# Fitting an antibody to an acidic surface on a DUF1877 protein

A surface rich in carboxylates poses a chemical problem: a binder must compensate for the water it displaces from charged groups while also fitting the nonpolar patches between them. This site, on a DUF1877 family protein from Pseudomonadota, mixed aspartates and glutamates with hydrophobic side chains and exposed backbone.

Target sequence: MSIRGTFYAVTDSQLARVLEGSLDGDDFLAGHSPEAPAERFSGGEAVWYELTKLLGPEDGCGVEGTEVIPEGGAYSFSADVQRISGRLSALDREELTRRYAELDTDFAFDEIYAAILGLVPFYQRLAATKLAMLFNVR

Starting antibody Fv: VH: QVKLVQSGAEVKKPGASVKVSCKASGYTFTRYAIAWVRQAPGQGLEWIGEIRPRSGETNYAQKFQGRATMTADTSTSTVYMELSSLRSEDTAVYYCARILGTRSGMGVWGQGTTVTVSS VL: DIQMTQSPSSLSASVGDRVTITCQASQDIYYRLNWYQQKPGKAPKLLIYYTSRLYSGVPSRFSGSGSGTDYTFTISSLQPEDIATYYCQQSYDYPPTFGGGTKVEIK

Computed backbone of the complex, before any changes:
Amino acid sequence: MSIRGTFYAVTDSQLARVLEGSLDGDDFLAGHSPEAPAERFSGGEAVWYELTKLLGPEDGCGVEGTEVIPEGGAYSFSADVQRISGRLSALDREELTRRYAELDTDFAFDEIYAAILGLVPFYQRLAATKLAMLFNVR
Amino acid sequence: QVKLVQSGAEVKKPGASVKVSCKASGYTFTRYAIAWVRQAPGQGLEWIGEIRPRSGETNYAQKFQGRATMTADTSTSTVYMELSSLRSEDTAVYYCARILGTRSGMGVWGQGTTVTVSS
Amino acid sequence: DIQMTQSPSSLSASVGDRVTITCQASQDIYYRLNWYQQKPGKAPKLLIYYTSRLYSGVPSRFSGSGSGTDYTFTISSLQPEDIATYYCQQSYDYPPTFGGGTKVEIK
């Protein structure tokens, strides 16, 4: 079983309760809870590591890391998502290519870039609906 | 119930070391970082450092680099903070606290451990 | 280190009054501002994190707001049990740093 990275659209309240421990994050993300994330983005599950290296916290992989849900993850509350959506939409291919050149990976740039292009509209939906983002690798 | 229970009060001479324990219960120990914060008599709060029990990764305030050592024992759900080369200004109540996330608030606090450094 | 300037250092108010405490950071901290209550002889208790998020079990009369460098903590209607010292804390950059505290008393 390979480790995969998934982005989840969640409410600020859901995120807060996961971080506080009153909502079990494993159950919540696995669908073993009365409530669920509003949306998930899986385009790029296999390239999650490369995404964390190319994007970093301010460009879409979550402004805060957390170990609350194994095997780890990151998150952004909705106020941060507003800022990040704008920054992610403004990233250009040339800058990402320069970052890719420093990365030791077997994945092609275009595969990773396609995942980033999929994240743009995902973040735009989160910003428009004032949702938070939870990213988890498992 | 999420709970942090600290070891008892300590009296030390200058130059000695102290090791304070913080036993966690009521949650999955490896999922949350533990910070250490101290408060000198009549003073405010001062962050010392934190440890991530899963990896053992630590971060210390520059003031305590080289003097503070934090460790975690996952088999007993206990973190330890050792402060060496004690001085009278290290007299304080030392608290452990569970952090909500890596850069979030400290949601659950231990009861505190009084460390008195006197000649 | 990020300096946190908390005002006032003390205040005295009547039960039912609106109480406001401010905290200013020496640089932008992007909403990573937390508020704690501490009673004499007790450990601090987290009231608010991420500027405005009430921690579990905290009464709704407590609130927080702000952005950039300027943050505000409010007790909408002061109660006798709110006598305590209140601290702000930034959690944006290492080391996390606290304000100097505000002692709140009932007159």

All structures and binding effects described here, however plausible, were computed rather than measured. Binder residues are marked HC (heavy chain) or LC (light chain), and unmarked residues belong to the target. Numbering is sequential along each chain.

At the start, HC Y32 and HC R98 hydrogen-bonded to the target backbone between L19 and G21, while HC L100, LC Y49 and LC Y55 surrounded E20. HC R103 and LC R32 formed salt bridges with E64, and LC Y50 and LC R53 rested against F77. Each step mutated the parent, meaning the best design so far.

## Step 1

With R to I at LC position 53, predicted binding improved. The arginine, in CDR-L2, had lain against D12 and F77 and formed a salt bridge with D12. Isoleucine kept only the F77 contact, and LC S56 gained a hydrogen bond to E20. A compact hydrophobic group beside the aromatic ring may have been worth more than the ion pair. This variant became the parent.

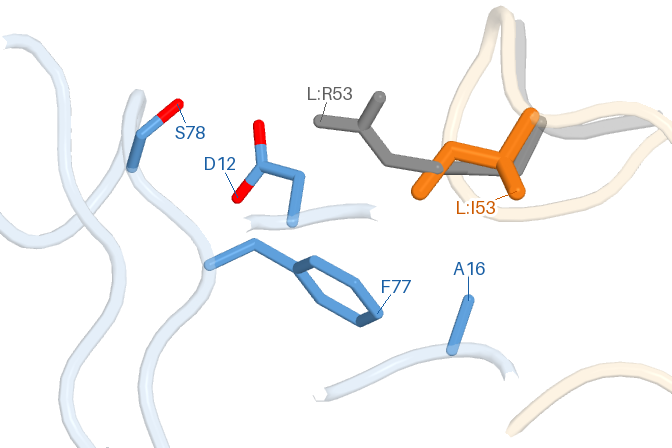
R to I at LC position 53 near D12, A16, F77 and S78, with the old side chain gray, the new one orange and target residues blue. Dashes in these pictures mark polar contacts in a single prediction; the text counts only contacts that most of the models share.

## Step 2

After Y to F at HC position 32, Y to R at LC position 49, Y to H at LC position 50 and I to F at LC position 53, modelled binding deteriorated sharply. The three tyrosines had hydrogen-bonded, respectively, to the L19 and G21 backbone, to E20 and to D80. The variant could not be placed reliably, so its contacts were unknown. The parent was kept.

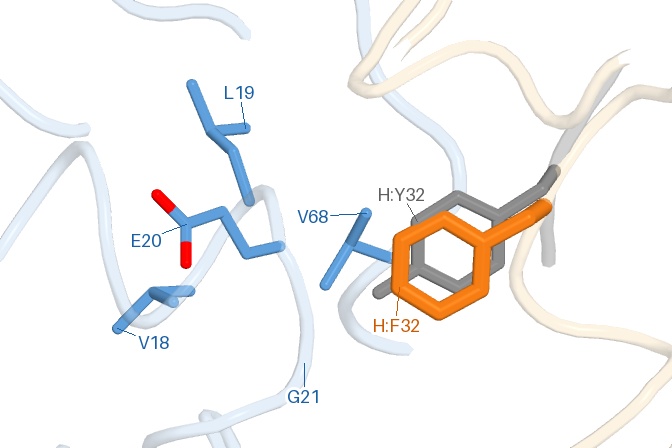
Y to F at HC position 32, beside target L19, E20, G21 and V68.

## Step 3

Changing Y to F at LC position 55 gave roughly equal predicted affinity. Both rings lay against E20, suggesting that the hydroxyl at this CDR-L2 position added little. The mutation was not carried forward.

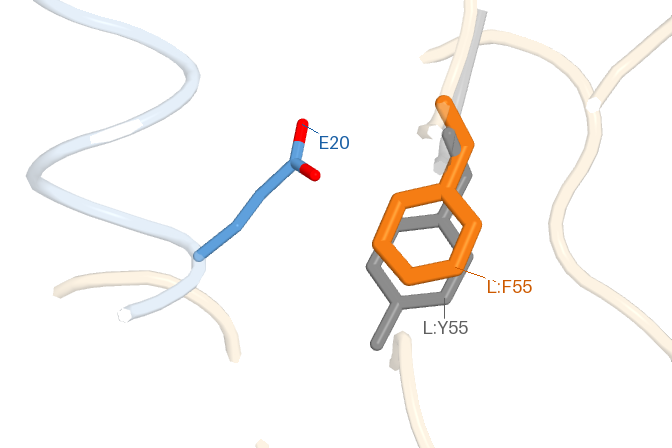
Y to F at LC position 55, beside target E20.

## Step 4

Here L to S at HC position 100, Y to W at LC position 30, R to H at LC position 32 and Y to V at LC position 50 greatly lowered computed binding. HC S100 traded packing on E20 for contact with L19 and a hydrogen bond from its backbone to T66. LC W30 reached R83, but LC H32 lost the salt bridges to E64 and D80, and LC V50 could not hydrogen-bond to D80. HC T102 also released the G65 backbone. Depriving the carboxylates of partners was a plausible cost, and the set was dropped.

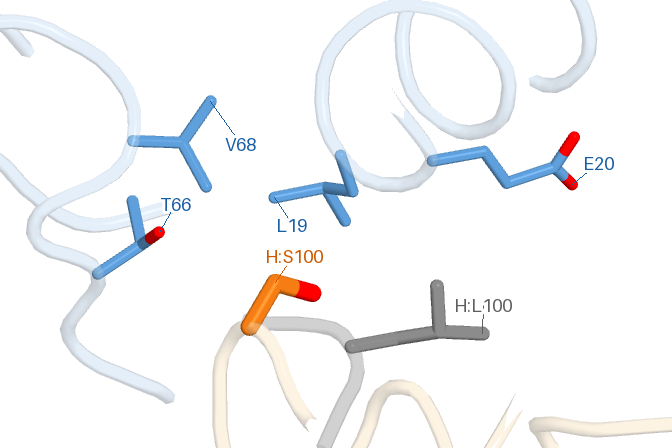
L to S at HC position 100, with target L19, E20, T66 and V68.

## Step 5

With R to Q at HC position 31, Y to F at LC position 30, R to D at LC position 32 and S to G at LC position 56, predicted binding weakened severely. No dependable structure emerged. Aspartate replaced the arginine that had bridged E64 and D80, making charge repulsion a reasonable suspect, although the other mutations could have contributed. The parent stayed.

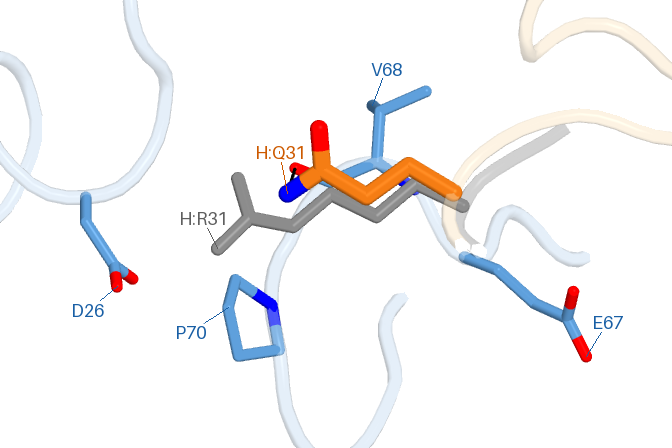
R to Q at HC position 31, near target D26, E67, V68 and P70.

## Step 6

Expected binding after A to S at HC position 33 remained comparable. Neither side chain at this CDR-H1 position made a persistent target contact, so the added hydroxyl apparently had nothing to offer the interface. Alanine was retained.

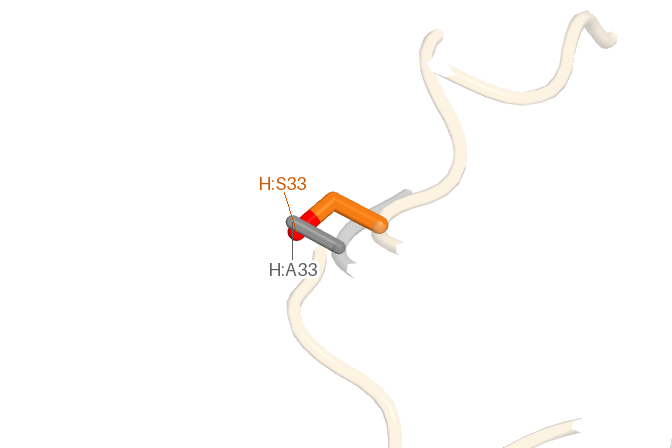
A to S at HC position 33, with no target residue close enough to draw.

## Step 7

Changing R to Y at LC position 32 produced a loss of predicted affinity. In CDR-L1, salt bridges to E64 and D80 gave way to a hydrogen bond to E64. HC T102 and LC Y50 gained packing against those acids, while LC Y31 lost its contact with A79. This isolated mutation suggested that a neutral hydrogen-bond donor could not replace arginine between the carboxylates. It was discarded.

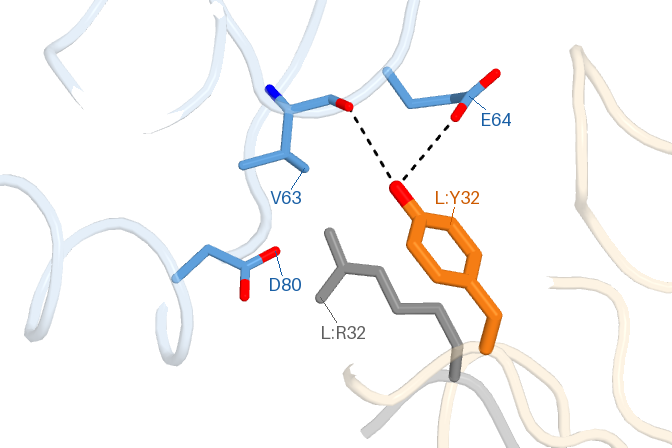
R to Y at LC position 32, with target V63, E64 and D80.

## Step 8

Here Y to R at HC position 32, T to Y at HC position 102 and Y to L at LC position 55 lowered modelled binding. HC R32 kept the hydrogen bond to the L19 backbone but lost that to G21, while HC Y102 still engaged G65. LC L55 scarcely reached E20, and LC Y49 left E20 for F77 and the A16 backbone. Thinner contact around E20 and G21 may have contributed. The parent was unchanged.

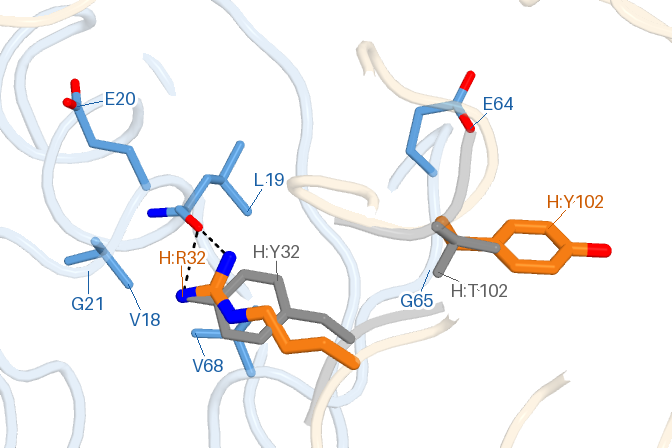
Y to R at HC position 32 and T to Y at HC position 102, with target L19, G21, E64, G65 and V68.

## Step 9

With T to I at HC position 30, L to M at HC position 100 and Y to M at LC position 31, predicted binding held steady. HC I30 only grazed E67, like its predecessor, and HC M100 preserved the packing against E20. LC M31 largely lost contact with A79, perhaps offset by added contacts elsewhere to G65, F77 and D80. None of these mutations was kept.

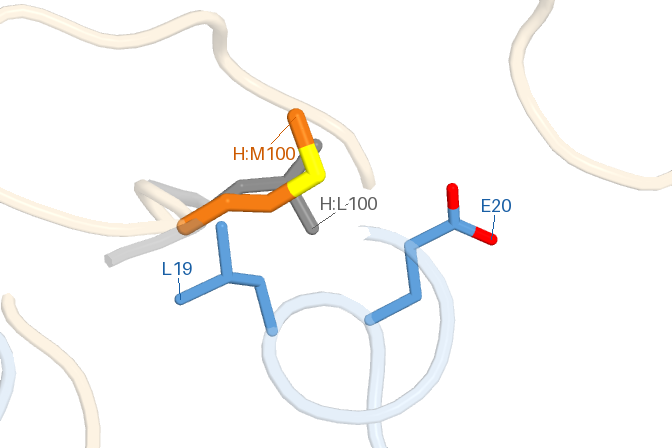
L to M at HC position 100, beside target L19 and E20.

## Step 10

After R to N at HC position 31, G to Y at HC position 101, Y to I at LC position 31 and Y to H at LC position 55, computed binding deteriorated greatly. HC G101, in CDR-H3, had sat close to L19, G65, T66 and Y75, where a large ring might not have fitted. Without a trustworthy model of the complex, crowding remained conjecture. The parent stood.

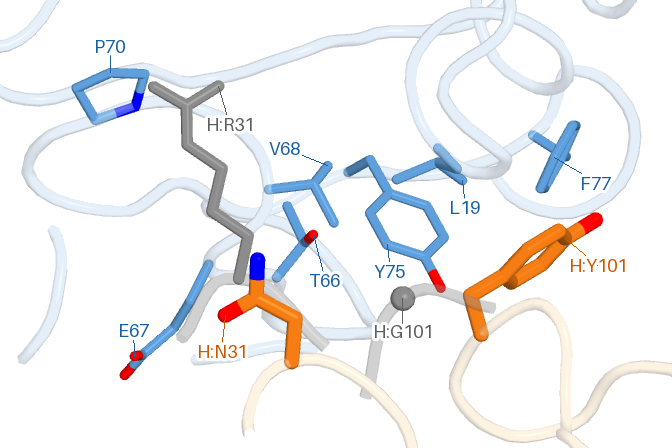
R to N at HC position 31 and G to Y at HC position 101, near target L19, T66, E67, V68 and Y75.

## Step 11

Combining L to R at HC position 100, Y to L at LC position 30, Y to E at LC position 50 and Y to N at LC position 55 brought a large loss of predicted affinity. The set replaced side chains that had packed against E20 and put a carboxylate where tyrosine had hydrogen-bonded to D80. Either could have hurt, but the variant's placement was too uncertain to tell. It was set aside.

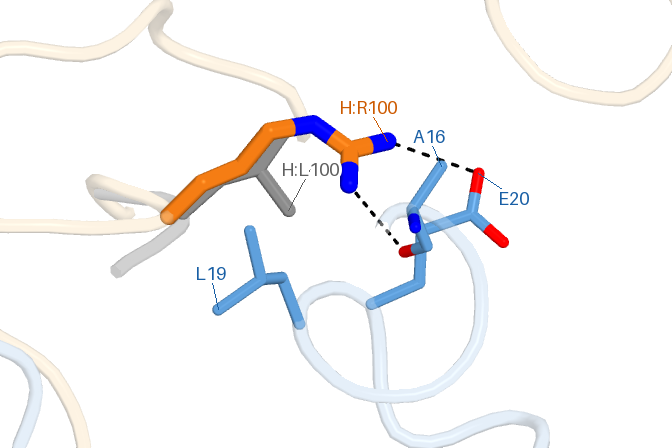
L to R at HC position 100, with target A16, L19 and E20.

## Step 12

Here R to Y at HC position 52, R to D at HC position 103 and R to K at LC position 32 sharply lowered expected binding. HC R52 had made no lasting contact, whereas the other two arginines had both paired with E64. Charge reversal at HC position 103 probably opposed that glutamate, although no reliable structure was obtained to support this. The parent was retained.

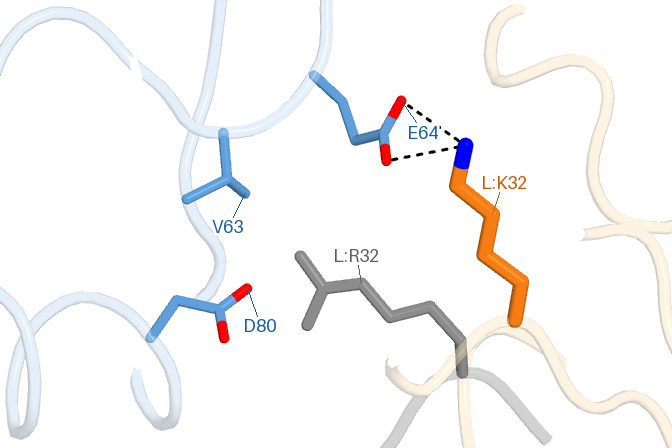
R to K at LC position 32, with target V63, E64 and D80.

## Step 13

With Y to E at HC position 32, Y to L at LC position 30 and Y to N at LC position 49, predicted binding improved. HC E32 exchanged hydrogen bonds to L19 and G21 for bonds to T66 and the E67 and V68 backbone. Even an acidic surface can offer a carboxylate suitable donors.

LC L30 made no steady contact, and LC N49, in the framework, gave up E20 and only brushed F77. Meanwhile HC R98 switched from the E20 backbone to that of L19, HC T102 gained a backbone-to-backbone bond with G65, and HC S104 bonded to Y75. No mutation could be credited alone, and all three entered the new parent.

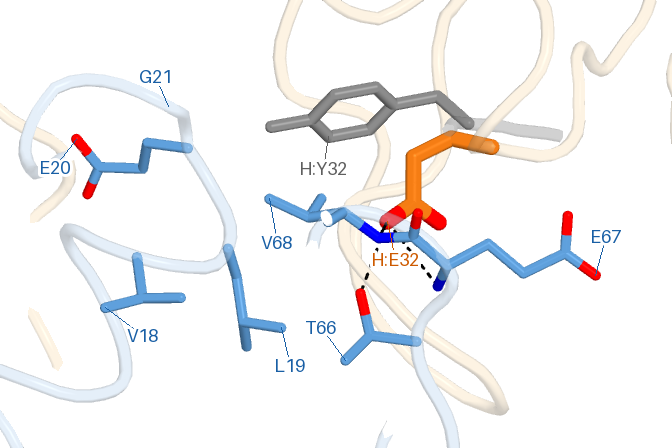
Y to E at HC position 32, among target L19, G21, T66, E67 and V68.

## Step 14

Modelled binding after S to R at HC position 104 deteriorated severely. The small CDR-H3 serine had hydrogen-bonded to Y75, and with arginine no convincing complex emerged. The longer side chain probably lacked room, however attractive its charge might seem for an acidic target. Serine stayed.

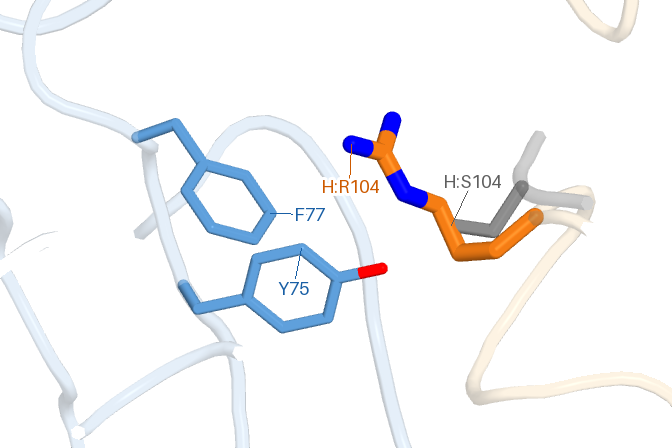
S to R at HC position 104, beside target Y75 and F77.

## Step 15

Combining R to H at HC position 31, E to Y at HC position 32, R to I at HC position 54 and L to Y at LC position 30 gave a gain in predicted affinity. HC H31 kept contact with E67 and V68 but not P70, and HC I54 replaced a salt bridge to E67 with packing. The restored HC Y32 bonded to the L19, E20 and G21 backbone and lay against L19 and V68. HC R98 returned to the E20 backbone, while LC Y30 merely skirted D80.

This variant became the parent. It reversed two mutations from step 13, a reminder that a favorable combination does not establish the value of each member.

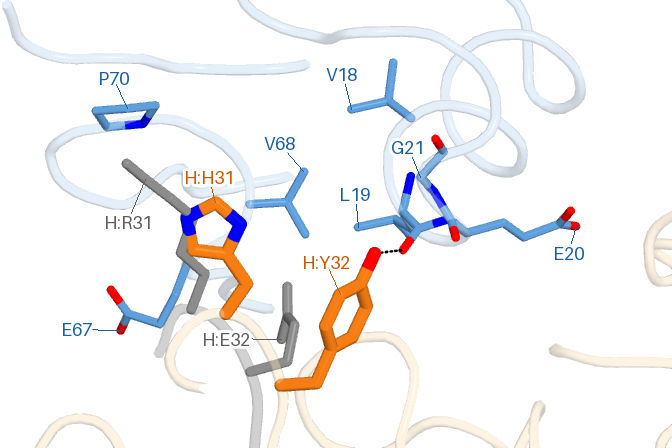
E to Y at HC position 32 and R to H at HC position 31, with target L19, E20, G21, E67, V68 and P70.

## Step 16

Here T to I at HC position 30, I to F at LC position 53 and S to G at LC position 56 greatly lowered computed binding. LC F53 still met D12 and F77, the LC G56 backbone still bonded to E20, and HC I30 remained peripheral. The binder shifted on the target, but the local contacts did not explain the loss. The parent was kept.

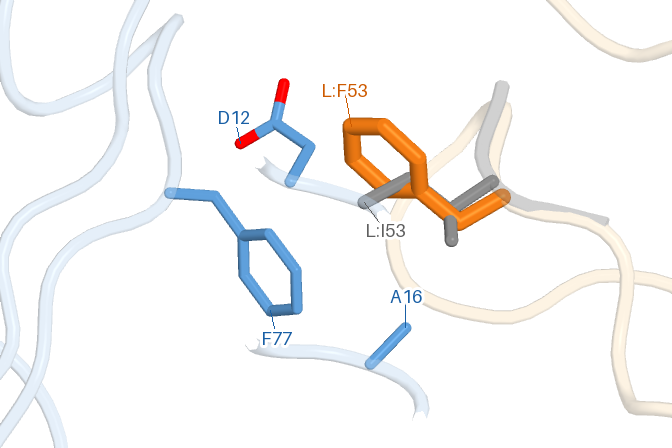
I to F at LC position 53, near target D12, A16 and F77.

## Step 17

With R to E at HC position 98, predicted binding weakened drastically. This CDR-H3 arginine had donated a hydrogen bond to the E20 backbone. Glutamate could not supply that donor and may also have been repelled by E20, though the variant could not be positioned with confidence. Arginine was retained.

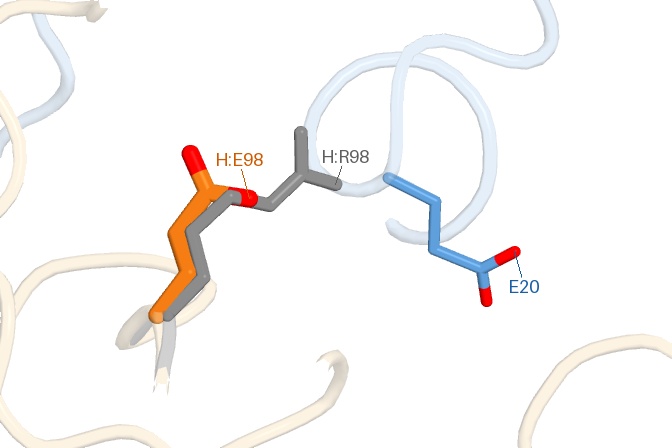
R to E at HC position 98, laid onto the parent's pose beside target E20.

## The resulting design

The best design came from step 15, with a confidently modelled interface and far better predicted binding than the start. It carried R to H at HC position 31, R to I at HC position 54, Y to N at LC position 49 and R to I at LC position 53.

Final sequences: VH: QVKLVQSGAEVKKPGASVKVSCKASGYTFTHYAIAWVRQAPGQGLEWIGEIRPISGETNYAQKFQGRATMTADTSTSTVYMELSSLRSEDTAVYYCARILGTRSGMGVWGQGTTVTVSS VL: DIQMTQSPSSLSASVGDRVTITCQASQDIYYRLNWYQQKPGKAPKLLINYTSILYSGVPSRFSGSGSGTDYTFTISSLQPEDIATYYCQQSYDYPPTFGGGTKVEIK

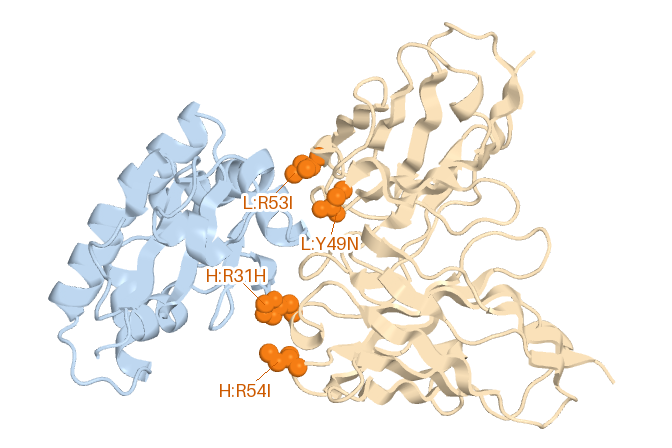
The final complex, with the target pale blue, the binder pale orange and side chains that differ from the start as orange spheres.

## What this target wanted

The predictions favored arginine where it had specific partners: LC R32 between E64 and D80, and HC R98 at the E20 backbone. Single mutations supported both, along with a small serine at HC position 104 beside Y75. The case for HC R103 at E64 rested on its contacts and a combined change.

Around these, the favored design used HC Y32 and HC T102 to hydrogen-bond to target backbone, LC Y50 to span F77 and D80, and isoleucine at LC position 53 against F77. HC L100 and an aromatic ring at LC position 55 covered E20. HC H31 and HC I54 packed against E67, which paired with HC R52.

The predictions argued against acids at HC position 98 and, less directly, at positions facing E64 or D80. They also disfavored a long, charged side chain at HC position 104, and possibly large rings at HC position 101 and LC position 53. Positive charge was no general remedy for this acidic site: the best design had three fewer arginines than the start.